The binder covers a mixed surface of the glutathione S-transferase psoE: loops near the N terminus, a largely hydrophobic patch formed by helices and an adjoining loop, and a lysine-rich stretch toward the C terminus. It is an 81-residue minibinder with three helices.

Target sequence: MVFGTLYTFPGDQCRTIAIKAVAKANGLDLDIRETPRTPDHLSISKLGKVPAFQGADSFKLFECMAIALYITSQNEQTTLLGKDKKEYAEIIKWMSFFNTEIVILMTQQLLPQLGVIPYDRDQVEFFANMTQRSVDVVEEYLQDRTFLVGDQLSLADLFCAGNISLGFQFFYGKAWRQQNPNVSRWYEMVCHQPIYAAVTDKFQLLDEPKLTNNPPEKKPETVPKNGAAVAIEATQA

Starting binder: RFSDDDDDDFNPFFFFLFYEFLDYFEYKYELNKARGGGSDFDEDEFDDRLSRFLDFFFDDDDDDRLFRFLRREFREYLKSR

The two are predicted to dock like this:
Amino acid sequence: MVFGTLYTFPGDQCRTIAIKAVAKANGLDLDIRETPRTPDHLSISKLGKVPAFQGADSFKLFECMAIALYITSQNEQTTLLGKDKKEYAEIIKWMSFFNTEIVILMTQQLLPQLGVIPYDRDQVEFFANMTQRSVDVVEEYLQDRTFLVGDQLSLADLFCAGNISLGFQFFYGKAWRQQNPNVSRWYEMVCHQPIYAAVTDKFQLLDEPKLTNNPPEKKPETVPKNGAAVAIEATQA
Amino acid sequence: RFSDDDDDDFNPFFFFLFYEFLDYFEYKYELNKARGGGSDFDEDEFDDRLSRFLDFFFDDDDDDRLFRFLRREFREYLKSR
């Protein structure tokens, strides 16, 4: 029996990994829709953003944090929402901190380098530094802790690992991880949790950053071949 | 290319980032309409940035069909708004 419909992008996405993980762990079947901005999707998310959710009971919900909390809470015996009101508040605190002070800033560091928005070297450096300032808060906090909240895995760990995976995919190579060992240890630990690994691809870490604050390059034109076919096939999934 | 086939080359964040790209140009389209412009947006800028974006994720040899497909789909999307 389908619990609801999740509107998302094809493949992994930093804001939806935890949602898929907790739905699967709770035995909740989701109808995954990977073509966004259809009329049904827009009836839930007026901005056409993902993720968006509609339950089989017609309940509509947008905002990745709200959806994650709602799906996690469907298991009354869950250990993922903290042991008391204070731990619950700390879970929300970290989810909000990662979703805004890390992901939003990191996106501004990333998008100019990919040609998505105009490139300016000083602007990219500014957002890289502000992102790192936020990550430094997490690095210091994790110095003597295994989990973000309390003494066991929580939704904060799952959600926040999904968020920061954007950094590990583009920026956080071996040298960075040596200088940020607590975040890196925590990230790898969370990614190997069965609940997280069940919904993600093979774990891999960069040797070198993929982007180092240079303008996007345009390659000389050549005869087309295979890359377009791979991307077209991915959109069909 | 050494470990797996083509699956190792596909970045799982491609669509997230592509929709960020589309949001930027939808914003520019709406801004131009609000100012009463006749042109929807700077098509030369769009083509240049889309080309550079696709070059990061794919080899140039493979980009042309994907580029034409994505440009067409986005133009049709803007017309539907």

Every structure and outcome here is a computed prediction, with no affinity measurement behind it. Each mutant is made from the current lead, initially the starting binder, and compared with it.

## Mutant 1: F53V

With F53V, the modelled interface deteriorates sharply. Phe53, in the binder's second helix, packs against target Val116, whereas the valine mutant has no reliable placement on the target. Valine is probably too short to fill that space, and it also favors helices less. The starting binder stays.

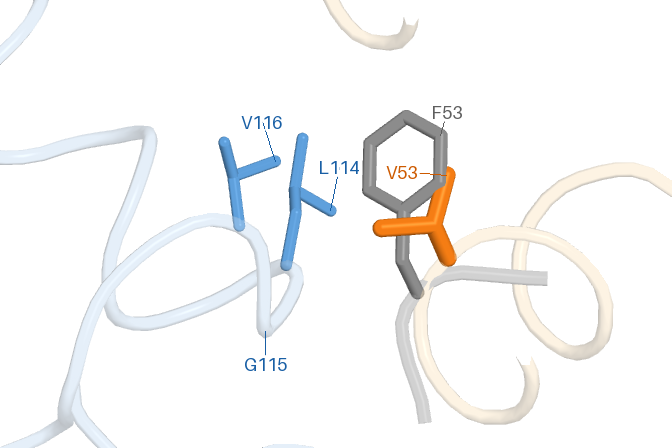
F53V near target Leu114, Gly115 and Val116, with the old side chain gray, the new one orange and target residues blue. Throughout, dashed lines are the polar contacts of just the one model drawn; some don't hold up in repeat predictions, and the text doesn't count them.

## Mutant 2: E20F/Y24K/F57Y/R65M

The modelled interface deteriorates badly under E20F/Y24K/F57Y/R65M, and the set is dropped. In the lead, Glu20 rests on target Leu111 and Tyr24 on target Ile117 and Pro118. Binder Phe57 only grazes target Leu114, and binder Arg65 has no lasting partner. Trading an aromatic ring for a charge against a nonpolar loop could be costly, but the mutant cannot be placed with confidence and no single mutation can be blamed.

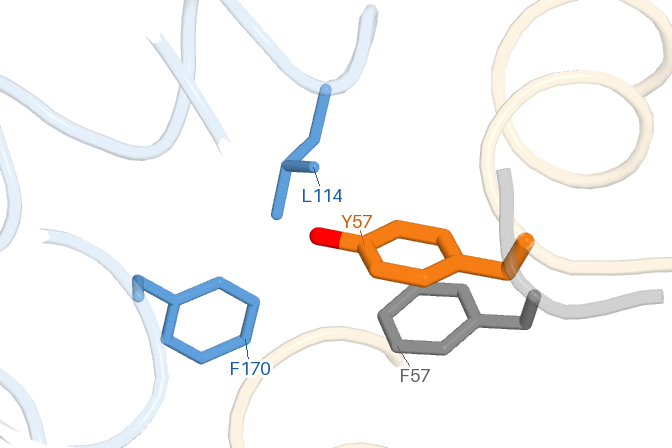
F57Y laid onto the lead's pose, beside target Leu114 and Phe170.

## Mutant 3: D55N

D55N improves the modelled interface and becomes the current lead. Asp55, in the second helix, exchanges hydrogen bonds with target Lys219. Asparagine still packs on that lysine but now bonds to the backbone of target Glu217. Its amide can donate a hydrogen bond to a carbonyl, which a carboxylate cannot, and that may explain the gain. Target Lys219 also picks up the backbone of binder Asp60 and a salt bridge with binder Asp63, while binder Asp61 stops packing on target Lys225.

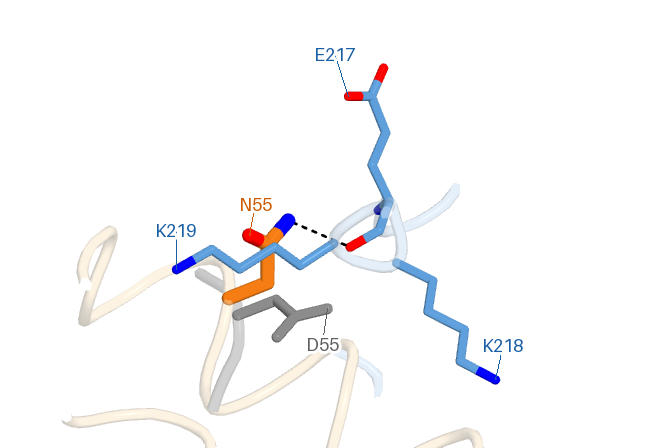
D55N beside target Glu217, Lys218 and Lys219.

## Mutant 4: F13M

F13M makes the modelled interface deteriorate, so the lead is unchanged. From the loop before the binder's first helix, Phe13 reaches target Gln13, Cys14, Ser165, Leu166, Gln169 and Phe170. Methionine keeps only Gln169 and Phe170. A slim, flexible chain apparently fills this pocket less well than a flat ring.

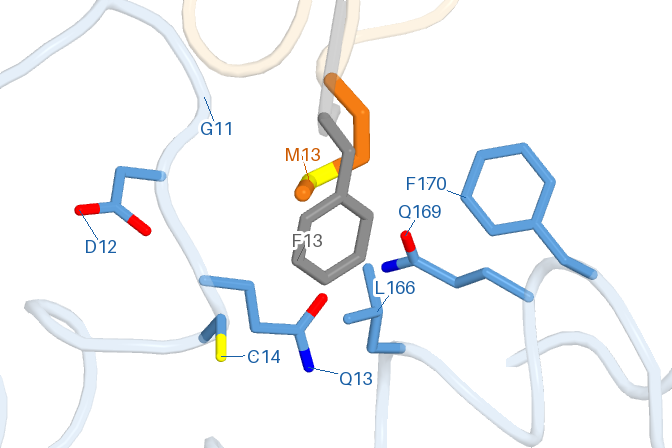
F13M among target Gln13, Cys14, Leu166, Gln169 and Phe170.

## Mutant 5: F21I/F25I/R52K

Combining F21I/F25I/R52K improves the modelled interface, and all three are carried forward. In the binder's first helix, Ile21 takes over the phenylalanine's packing on target Val116, while Ile25 gives up a marginal touch on it. In the second helix, Lys52 loses arginine's hydrogen bond to the target Pro216 backbone and its contact with Glu217, but stays against Pro216 and Lys218 and adds Gly115.

Binder Arg49 now bonds to the backbone of target Gly115, and binder Pro12 to that of target Asp12. Slimmer side chains may let the binder settle better, though the credit cannot be divided.

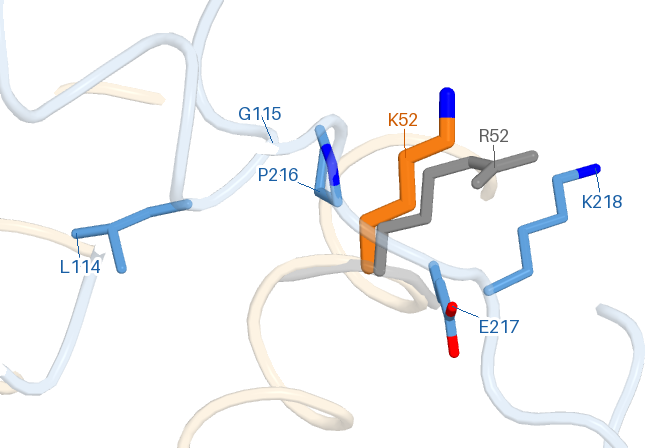
R52K near target Gly115, Pro216, Glu217 and Lys218.

## Mutant 6: N11H/F13Y/D62Q/S80G

N11H/F13Y/D62Q/S80G gives a new lead, as the modelled interface improves. Where binder Asn11 merely brushed the surface, histidine packs on target Gln169 and Phe170 and hydrogen-bonds to Gln169. Binder Tyr13 keeps most of the phenylalanine's packing, losing target Cys14 but adding a hydrogen bond to target Ser165. Rings with polar groups seem well matched to this partly polar pocket.

Binder Gln62 and Gly80 make no persistent contacts, but binder Tyr77 and Arg81 newly engage the target loop around Pro36. The gain could come from either region.

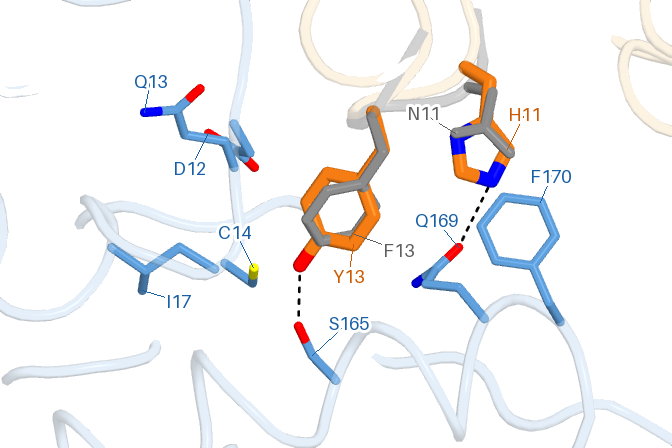
F13Y and N11H near target Asp12, Gln13, Ser165, Gln169 and Phe170.

## Mutant 7: Y19W/E26N/S51E

On introducing Y19W/E26N/S51E, the modelled interface deteriorates steeply, and the lead stands. Trp19, in the binder's first helix, keeps tyrosine's contacts with target Phe9 and Pro36 and adds Arg37. Neutral Asn26 forfeits the glutamate's salt bridge to target Arg37, while binder Glu51 lies against target Lys218 as serine did. Binder Tyr13 also loses its packing on target Asp12 and Ser165. The missing charge pair and the bulkier ring are both plausible causes.

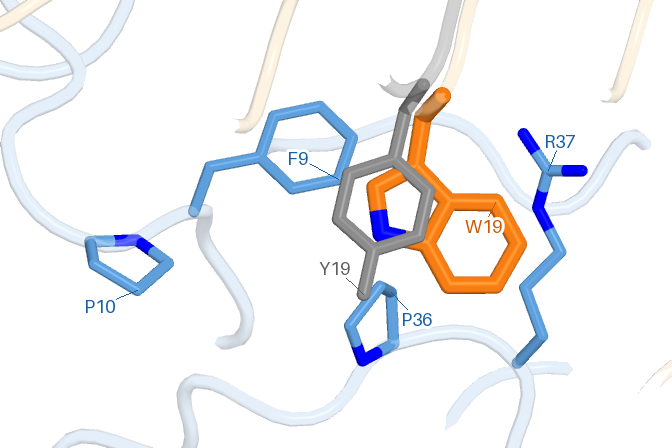
Y19W beside target Phe9, Pro10, Pro36 and Arg37.

## Mutant 8: F16S/F56L/D59P

The modelled interface deteriorates with F16S/F56L/D59P, which is not kept. Binder Phe16 covers target Phe9, Gln13 and Cys14, but serine reaches only Phe9. Binder Phe56 spans target Leu114, Phe170, Lys210 and Leu211, but leucine retains only Leu114. Proline at binder position 59 loses the backbone hydrogen bond to target Lys219. Reduced burial is a likely cost, though every mutation here removes something.

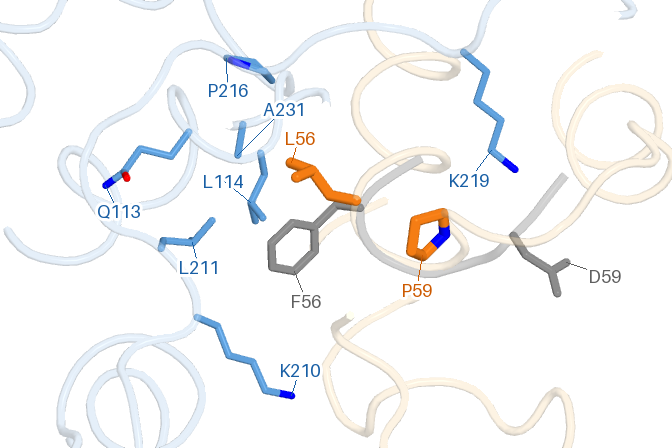
F56L and D59P near target Leu114, Lys210, Leu211 and Lys219.

## Mutant 9: Y13F/D63E/L78W

Y13F/D63E/L78W is set aside because the modelled interface deteriorates. Binder Phe13 still fills its pocket and regains target Cys14, but has no hydroxyl to offer target Ser165. In the binder's third helix, Glu63 newly touches target Lys219, and Trp78 loses leucine's faint contact with target Arg37. The salt bridge from binder Glu26 to that arginine also disappears, so the hydroxyl need not be the explanation.

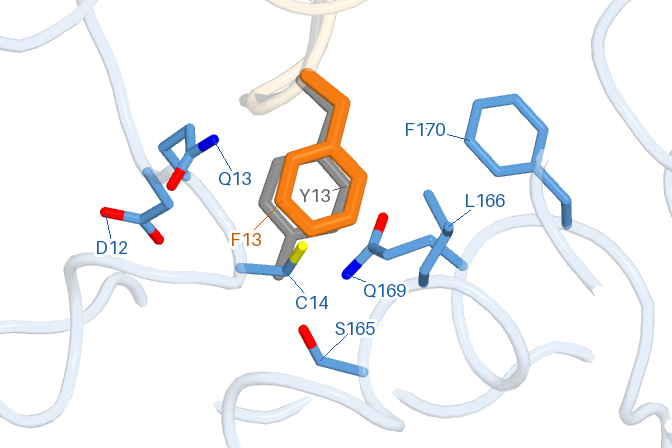
Y13F among target Asp12, Gln13, Cys14, Ser165, Leu166 and Gln169.

## Mutant 10: F15I

F15I alone causes the modelled interface to deteriorate markedly, leaving the lead in place. Phe15, early in the binder's first helix, lies on target Pro10. Isoleucine touches both Pro10 and Phe9, yet the binder shifts: its His11 stops packing on target Gln169, and its Pro12 loses the backbone bond to target Asp12. A flat ring against proline may set the position of the neighboring binder loop in a way a branched chain cannot.

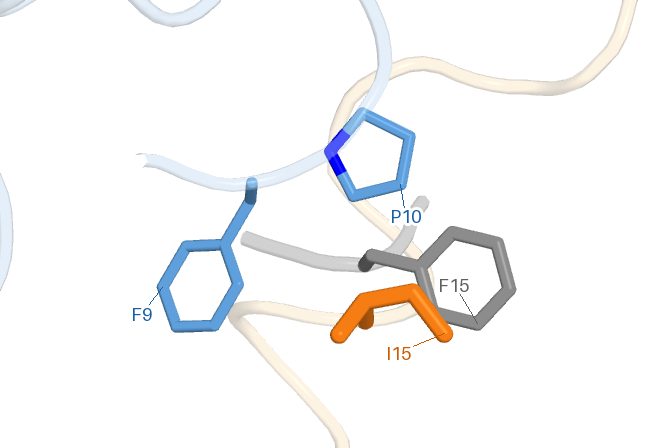
F15I beside target Phe9 and Pro10.

## Mutant 11: P12H/F53M/F56R

With P12H/F53M/F56R, the modelled interface deteriorates severely, and none is retained. Binder His12 swaps proline's backbone bond to target Asp12 for bonds to target Gln13 and Asp201. Binder Met53 leaves target Val116 and only skims Leu114. Binder Arg56 bonds to the backbone of target Lys210 but abandons Phe170. The binder moves, and its His11 loses target Gln169 and Phe170. New hydrogen bonds seem a poor exchange for aromatic packing and a rigid loop residue, although the effects are entangled.

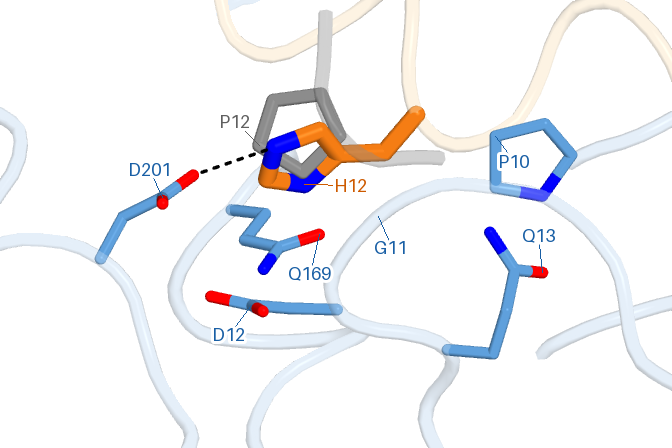
P12H near target Gly11, Asp12, Gln13 and Asp201.

## Mutant 12: F2Y/Y19E/F56W

F2Y/Y19E/F56W makes the modelled interface deteriorate greatly, so the lead holds. Binder position 2 has no regular target contact with either ring. Binder Glu19 gains a salt bridge to target Arg37 but loses tyrosine's packing on Pro36. Binder Trp56 keeps target Leu114, Phe170 and Leu211 while losing Lys210, and binder His11 again leaves target Gln169. Either the lost ring at 19 or the larger one at 56 might unseat the binder.

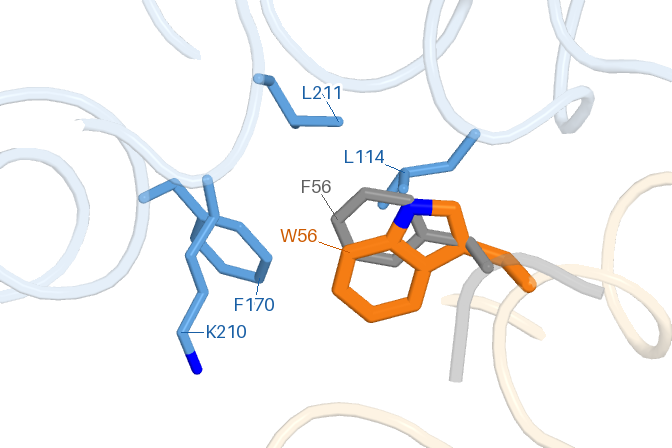
F56W among target Leu114, Phe170, Lys210 and Leu211.

## Mutant 13: F58E

F58E leaves the modelled interface essentially unchanged, and the lead keeps Phe58. This residue, in the loop after the binder's second helix, meets target Lys219 only through a backbone hydrogen bond. Glutamate loses that bond at no evident cost, suggesting that neither the bond nor the ring matters much.

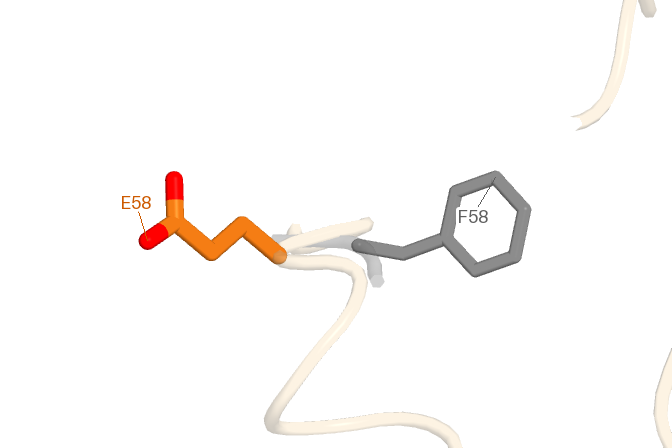
F58E, with no target residue near enough to draw.

## Mutant 14: F57V

One position earlier, F57V makes the modelled interface deteriorate drastically and is discarded. Binder Phe57 packs on target Phe170, which valine cannot reach. The binder shifts, breaking the hydrogen bonds from its His11 to target Gln169 and from its Pro12 to target Asp12. This aromatic pairing probably braces the wider interface.

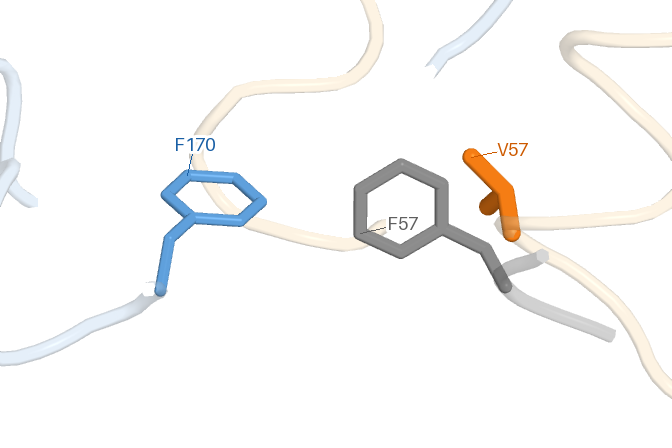
F57V beside target Phe170.

## Mutant 15: D63E

Under D63E, the modelled interface deteriorates, and the lead is retained. Binder Asp63 has no stable contact in the current lead, whereas the longer glutamate reaches target Lys219. Meanwhile binder Tyr13 stops packing on target Ser165, and binder Glu26 loses its salt bridge to target Arg37. The local contact does not explain these distant losses. D63E could, however, account for the decline in mutant 9 without any penalty from Y13F.

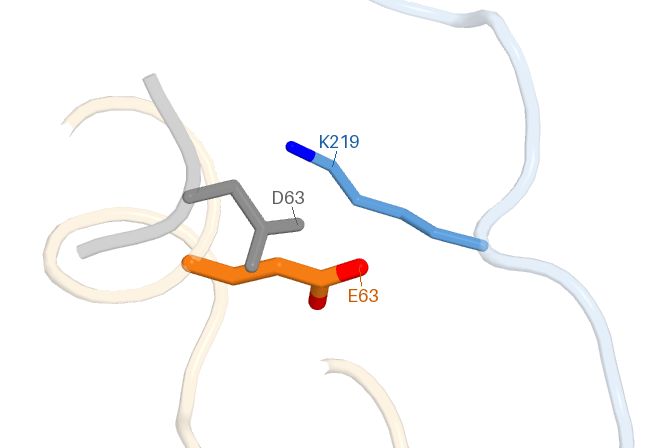
D63E beside target Lys219.

## What the target asks of a binder

The best design is mutant 6, carrying N11H/F13Y/F21I/F25I/R52K/D55N/D62Q/S80G. Its interface is confidently modelled and predicted to be far better than the starting one.

Final binder: RFSDDDDDDFHPYFFFLFYEILDYIEYKYELNKARGGGSDFDEDEFDDRLSKFLNFFFDDDQDDRLFRFLRREFREYLKGR

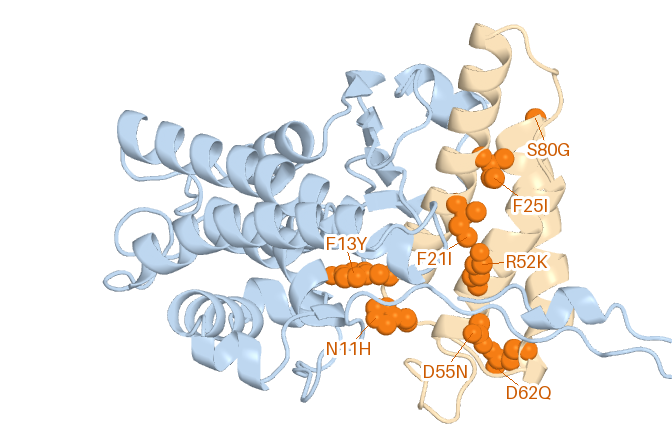
The final complex, with the target pale blue, the binder pale orange and side chains that differ from the start as orange spheres.

The predictions favor aromatic rings at the binder's core contacts. Single mutations support a ring at binder position 13 in the pocket by target Ser165 and Leu166, Phe15 on target Pro10, Phe53 on target Val116 and Phe57 on target Phe170. Combined mutations suggest, less firmly, keeping binder Pro12, Phe16, Tyr19, Tyr24 and Phe56.

Around that core, the models favor well-placed polar groups, most clearly binder Asn55 bonding to the backbone of target Glu217. The best design also pairs binder His11 with target Gln169, Tyr13 with target Ser165, Arg49 with the target backbone at Gly115 and Ile117, and Asp23 and Glu26 with target Arg37, though none of these bonds is tested in isolation. Binder position 58 tolerates a charge.

The predictions argue against replacing the core rings with aliphatic side chains and against lengthening binder Asp63. An extra local contact is no guarantee of improvement, especially when the binder's loop at positions 11 to 13 slips out of place.